Substitutions in a helical minibinder directed at TrmB

The binder covered a largely helical surface of TrmB, a sugar-specific transcriptional regulator from Haloferacales, where arginines and lysines surround small polar residues and exposed hydrophobic side chains. All structures and binding effects described here were computed, not measured.

Target sequence: MQQTTQSAQSTTVPRAVQSPRAKLVYLYLATHGATTLAELETALDMKKLSLYSILRTLVDRSFVTHDAEHYEIRSR

Starting 90-residue minibinder: SHEEVLEKYLGKLREAAEFMLRVAREGKYPVEDVMEGLMDFFDDIAGFVRFHVESEGLTDVDAEEVIRLVKSALERYLEEIREIYRRLNQ

Predicted complex (target, then binder):
Amino acid sequence: MQQTTQSAQSTTVPRAVQSPRAKLVYLYLATHGATTLAELETALDMKKLSLYSILRTLVDRSFVTHDAEHYEIRSR
Amino acid sequence: SHEEVLEKYLGKLREAAEFMLRVAREGKYPVEDVMEGLMDFFDDIAGFVRFHVESEGLTDVDAEEVIRLVKSALERYLEEIREIYRRLNQ
Repeated sequence: MQQTTQSAQSTTVPRAVQSPRAKLVYLYLATHGATTLAELETALDMKKLSLYSILRTLVDRSFVTHDAEHYEIRSR
Repeated sequence: SHEEVLEKYLGKLREAAEFMLRVAREGKYPVEDVMEGLMDFFDDIAGFVRFHVESEGLTDVDAEEVIRLVKSALERYLEEIREIYRRLNQ
């Protein structure tokens, strides 16, 4: 269900995203729009490989899309 | 089923581990960054296993047992990463 498909309007982190660092990455993307890995690294003070792993999980689970160099919350 | 859920998440861990092993062999990052990256991936998997089992009402699947088995695989991959770095430093 619903998930309410208006996640961009709600800005809440999906319940499936449970790790604190993954929640932070998701929330940053939800509030800032399409963002590069380098921008996330600087903004969140996270190491590149940790961000890559977190983003890979979010993309694999269809919470985030990766287009070219940018990551963005997936619209539903 | 338990086996289907386990195979799914072991497969996802394997893909991430194979990537981190390639990164380790390149030797461009500290060992702790590579290991932490894979551990972050596992932490996310653990959360997704719990959510998957609960949200689909899979009463025949023990999420914590699946997580323990995936963690056992993680520990083996972490040791492989350590071995790569030991060889790079020799």

The binder met this surface mainly through its first two helices. Each mutant was made from, and compared with, the best design so far, termed the reference.

The A16V+E32S mutant showed reduced predicted binding and gave no reliable pose. Ala16 in the binder's first helix had only grazed target Arg56, and Glu32 in the second had no steady partner. Valine may have been too bulky, but the two substitutions were not separated.

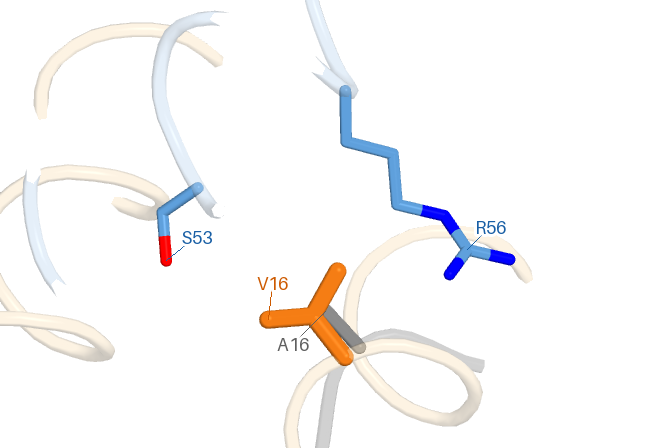
A16V near target Ser53 and Arg56, with the old side chain gray, the new one orange and target residues blue. Only one of the repeated predictions is pictured each time, with dashes for its possible hydrogen bonds; the description keeps to bonds found in a majority of the models.

When D33K+L38N was modeled, it appeared to impair binding, and the complex became uncertain. Binder Asp33 had formed a salt bridge with target Lys47, so lysine would bring like charges together. Leu38 hardly reached target Ser53, although a polar replacement might have disturbed the binder's own packing.

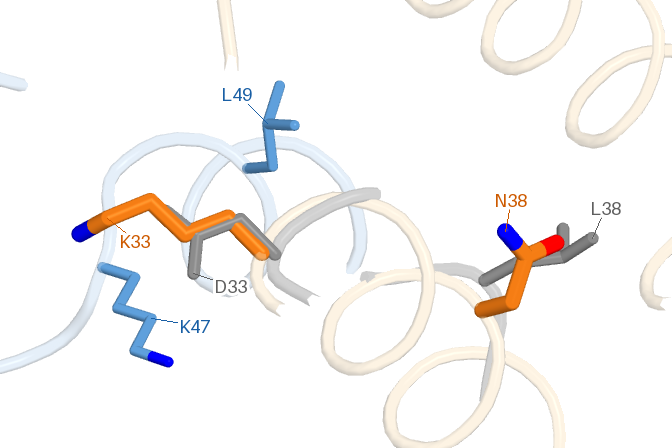
D33K+L38N laid onto the earlier design's pose, with target Lys47 and Leu49.

Against the reference, E15Y was predicted to bind worse. Glu15 in the binder's first helix had paired with target Arg56, a salt bridge that neutral tyrosine cannot make, and the mutant could not be placed with confidence.

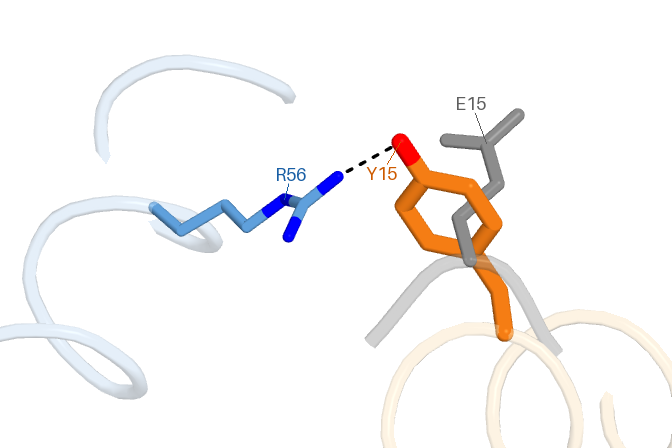
E15Y beside target Arg56.

As a result of E15D+D40S, predicted affinity was lost, and no dependable pose remained. Aspartate kept the charge facing target Arg56 but shortened its reach. Serine removed the charge of binder Asp40, which had paired with target Arg21 and hydrogen-bonded to Ser50. Either could have been responsible.

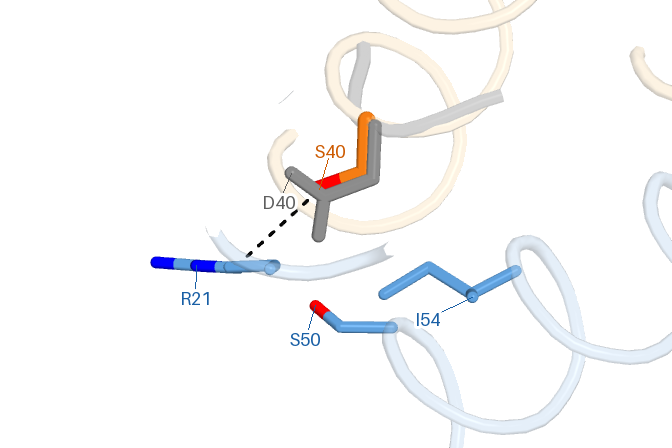
D40S with target Arg21, Ser50 and Ile54.

Modeled binding deteriorated after F19K. Phe19 in the binder's first helix had rested against target Tyr52. Lysine removed the ring and added positive charge near target Arg56, which may explain why no clear pose emerged.

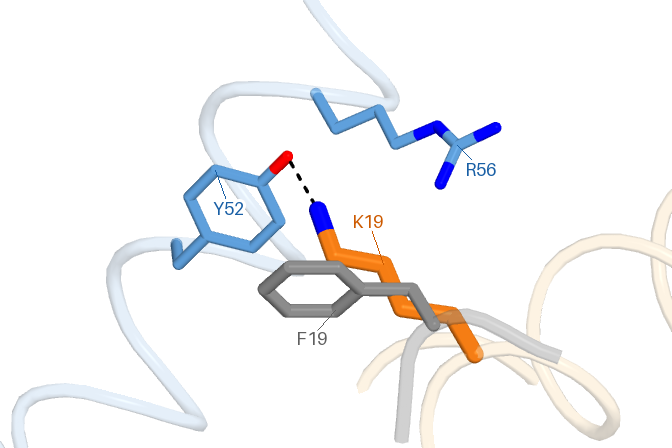
F19K with target Tyr52 and Arg56.

The A16G mutant was predicted to bind more tightly and became the reference. Glycine gave up alanine's faint contact with target Arg56, and binder Lys8 no longer lay near the like-charged target Arg61. Extra room may have helped, consistent with the earlier valine mutant, but no new contact explained the gain.

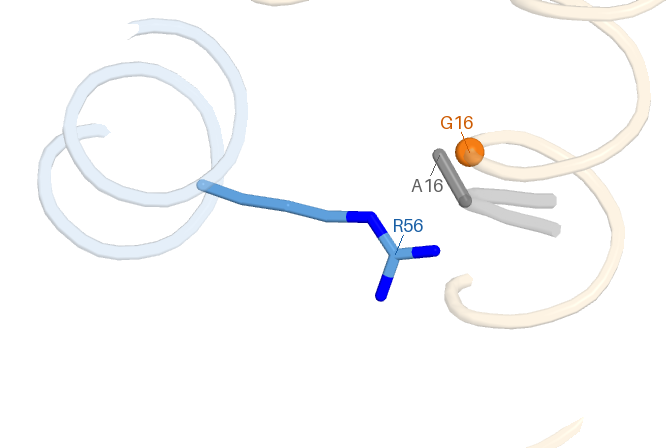
A16G near target Arg56.

The G37A mutant showed greatly reduced predicted binding, without a trustworthy pose. Gly37 in the binder's second helix had hydrogen-bonded through its backbone to target Ser53. Such a close approach probably left no space for even a methyl group.

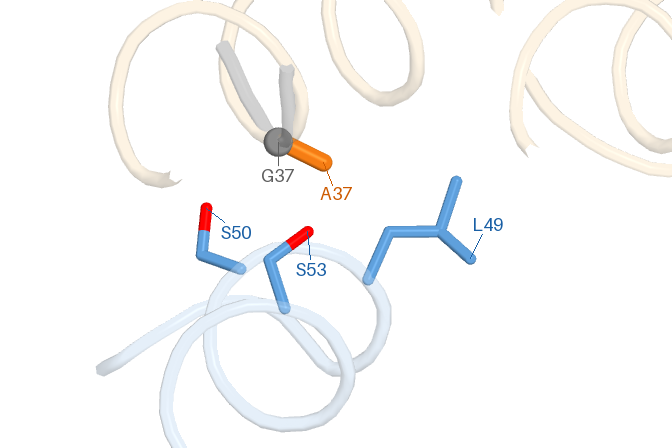
G37A with target Leu49, Ser50 and Ser53.

In the model, E15R appeared to impair binding severely, leaving the pose unresolved. Binder Glu15 only brushed target Arg56 in this reference, so a lost salt bridge was an insufficient explanation; repulsion between two arginines plausibly contributed.

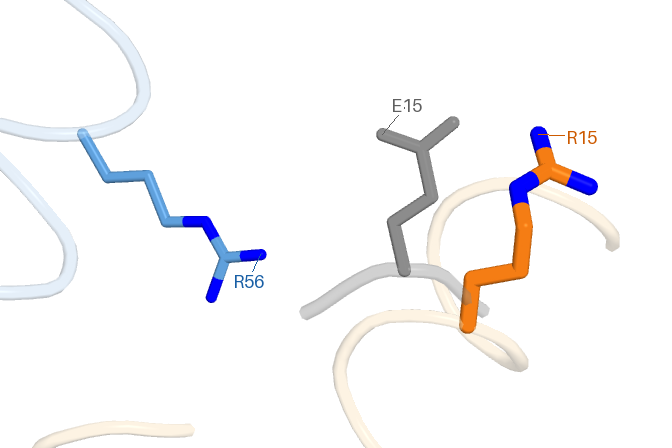
E15R beside target Arg56.

Relative to the reference, E36Q+D40W was expected to bind far worse. Binder Glu36 had formed salt bridges with target Arg21 and Lys47, while Asp40 engaged Arg21 and Ser50. The mutant, which had no convincing pose, removed both charges and introduced a large ring, and these effects could not be disentangled.

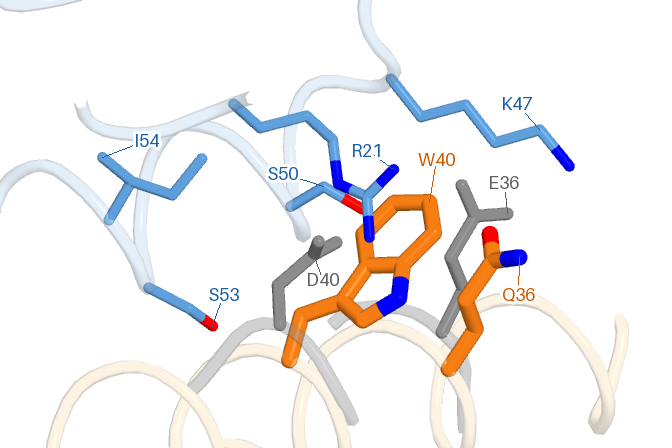
E36Q+D40W with target Arg21, Lys47, Ser50, Ser53 and Ile54.

With K12V, much predicted affinity was lost, and the binder's placement became doubtful. Lys12 in its first helix had formed a salt bridge with target Asp60, an acidic residue on a mostly basic face. Valine had neither the length nor the charge to replace it.

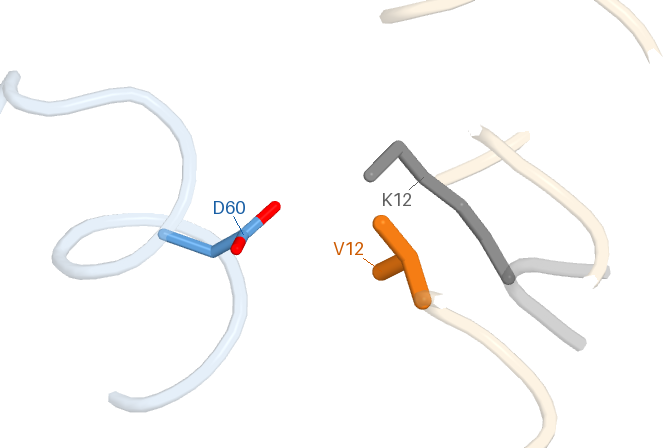
K12V near target Asp60.

Computed binding remained comparable after F41K, and the reference was retained. Phe41 in the binder's second helix had packed against target Ser53 and Thr57. Lysine instead hydrogen-bonded to Thr57 and made a backbone hydrogen bond with Ser53, while binder Phe48 gained contact with target Phe63 and Lys8 again approached Arg61. Polar contacts apparently compensated for the ring.

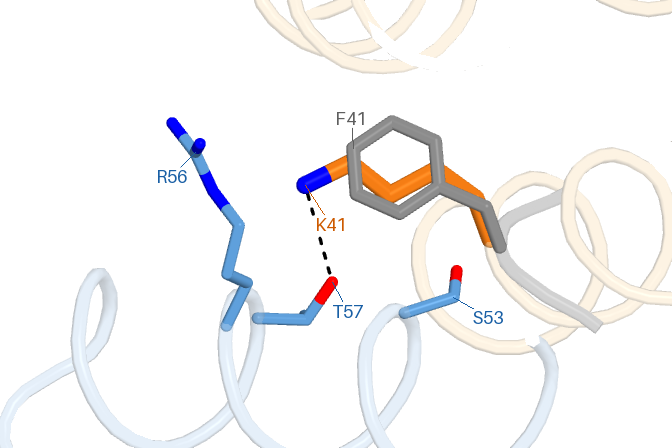
F41K with target Ser53, Arg56 and Thr57.

The F19Y mutant was predicted to bind about as tightly as the reference, which stayed in place. Tyrosine still packed on target Tyr52, suggesting that the ring mattered and the hydroxyl was merely tolerated. Binder Lys12 and Phe41 gained packing on target Asp60 and Arg56, respectively, and Lys8 neared Arg61, with no net benefit.

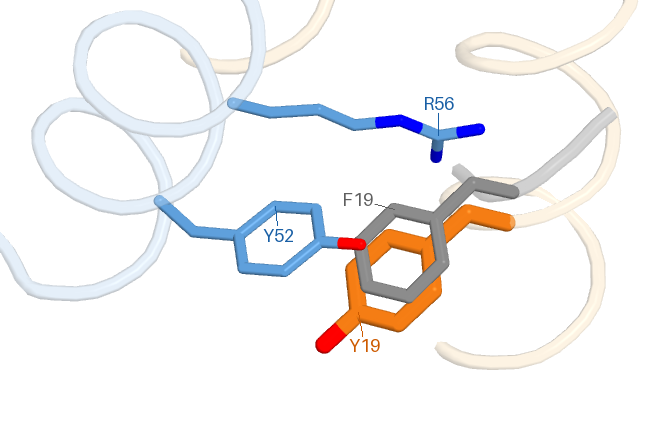
F19Y with target Tyr52 and Arg56.

The F41Y+F51Y mutant showed improved predicted binding and was carried forward. Binder Tyr41 kept the contacts with target Ser53 and Thr57 and added Arg56, while Tyr51, further along the second helix, still lay against target Arg15 and Ala16. Tyrosine's polar tip may suit these arginine-lined sites, but neither substitution could be credited alone.

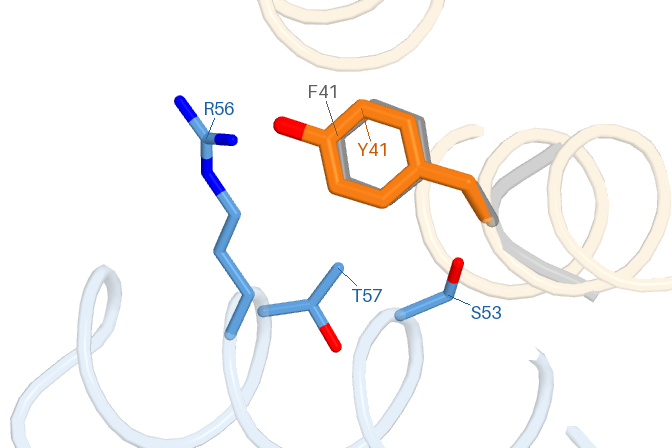
F41Y with target Ser53, Arg56 and Thr57.

Modeled on this new reference, E15Y appeared to impair binding. Binder Glu15 had again formed a salt bridge with target Arg56; tyrosine hydrogen-bonded to that arginine and packed against it. These neutral contacts seemed a poor exchange for the negative charge.

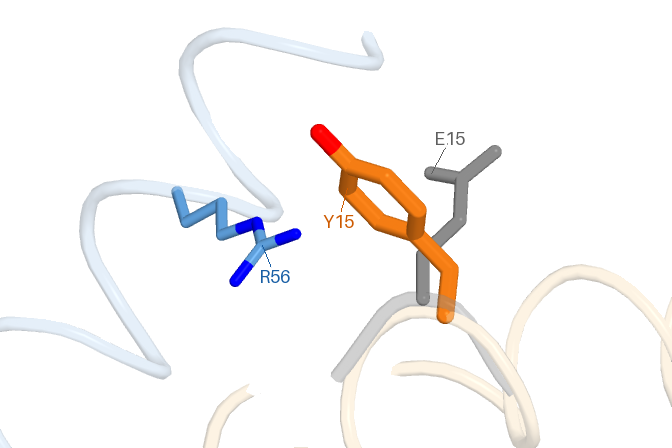
E15Y with target Arg56.

Compared with the reference, D44V was predicted to bind far better, and it took over that role. Asp44 in the binder's second helix had hydrogen-bonded to target Ser19 and Thr57; valine kept only the packing on Thr57. Binder Asp40 gained packing on target Arg21, and Arg50 on target Gln18. Burying a carboxylate had probably cost more than its hydrogen bonds repaid, whereas valine suited the nearby target Ala22 and Ile54.

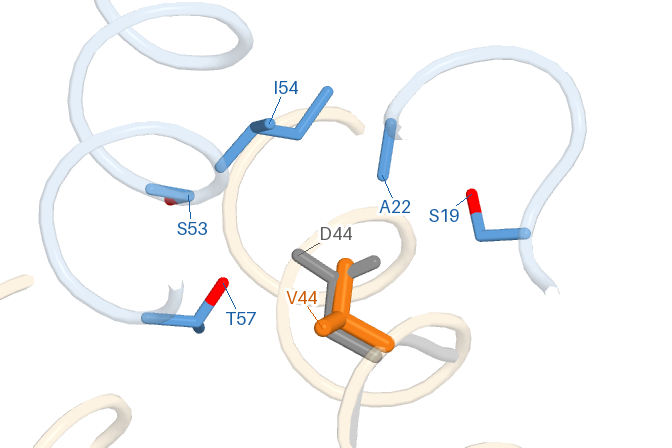
D44V with target Ser19, Ala22, Ser53, Ile54 and Thr57.

As a result of G47E, predicted affinity fell sharply, and no credible pose was found. Gly47 in the binder's second helix had lightly touched the target loop at Ala16 and Gln18. Glutamate probably crowded that loop or buried an unpaired charge.

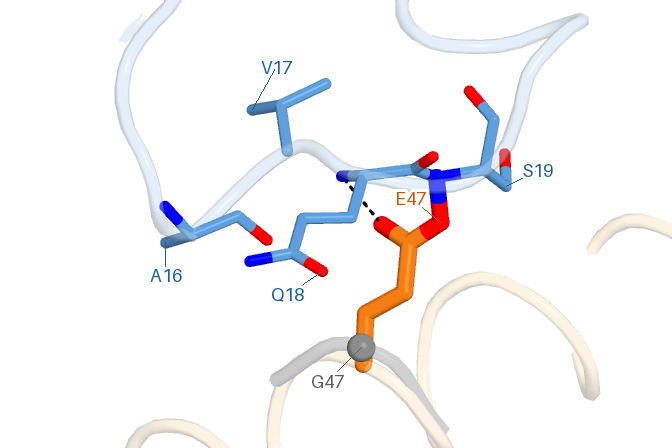
G47E with target Ala16, Val17, Gln18 and Ser19.

Modeled binding deteriorated greatly after E36A+F48H. Binder Ala36 lost glutamate's salt bridge to target Arg21 and only skimmed Ser50. His48 kept phenylalanine's contacts with target Ala16, Thr57 and Arg61, though with a smaller, more polar ring. Binder Asp33 also lost its bridge to target Lys47, and a new one between binder Glu54 and target Arg15 did not compensate. Either substitution could have caused the decline.

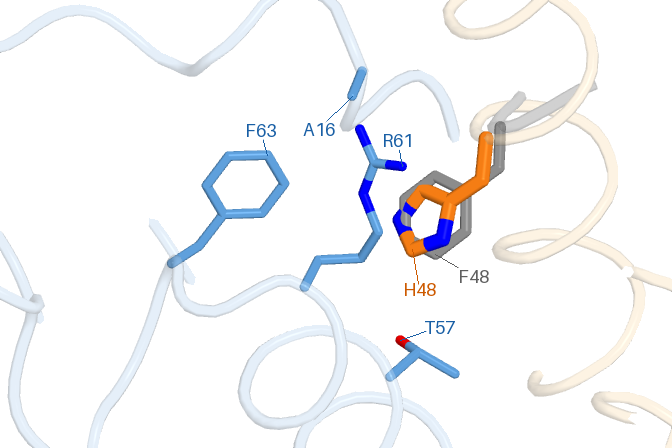
F48H with target Ala16, Thr57, Arg61 and Phe63.

The best design therefore carried A16G+F41Y+D44V+F51Y. It was predicted to bind far better than the starting binder, with a confidently modeled interface.

Final sequence: SHEEVLEKYLGKLREGAEFMLRVAREGKYPVEDVMEGLMDYFDVIAGFVRYHVESEGLTDVDAEEVIRLVKSALERYLEEIREIYRRLNQ

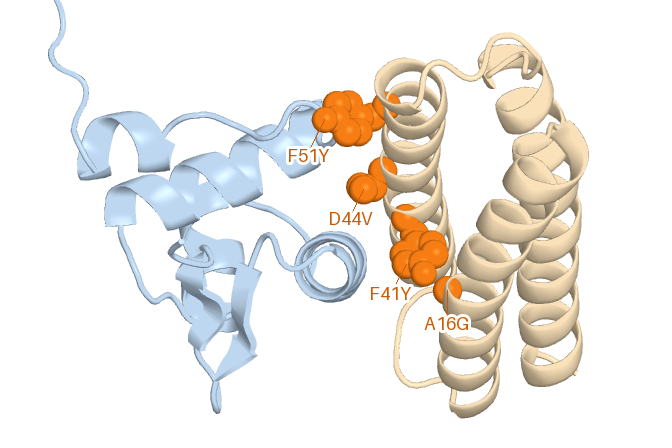
The final complex, with the target pale blue, the binder pale orange and side chains that differ from the start as orange spheres.

The predictions favored a binder that covered target Leu49 with Met20, Val23, Tyr29 and Val34, none of which was varied, and met target Tyr52 with an aromatic ring at position 19. Around target Thr57, they favored a small hydrophobic side chain at binder position 44, flanked by Tyr41 and Phe48, with Tyr51 against the target's Arg15 loop. Position 41 also tolerated lysine.

Acidic binder residues at 33, 36 and 40 complemented target Lys47 and Arg21, although they were only tested in double mutants. Lys12 and Glu15 were also preferred to their replacements, even though neither held a salt bridge in the final model and Glu15 lay near the like-charged target Asp60. Glycine was favored at binder positions 16, 37 and 47. The predictions argued against adding bulk at these sites, placing positive charge at 15 or 19, and keeping aspartate at 44 for the sake of its hydrogen bonds.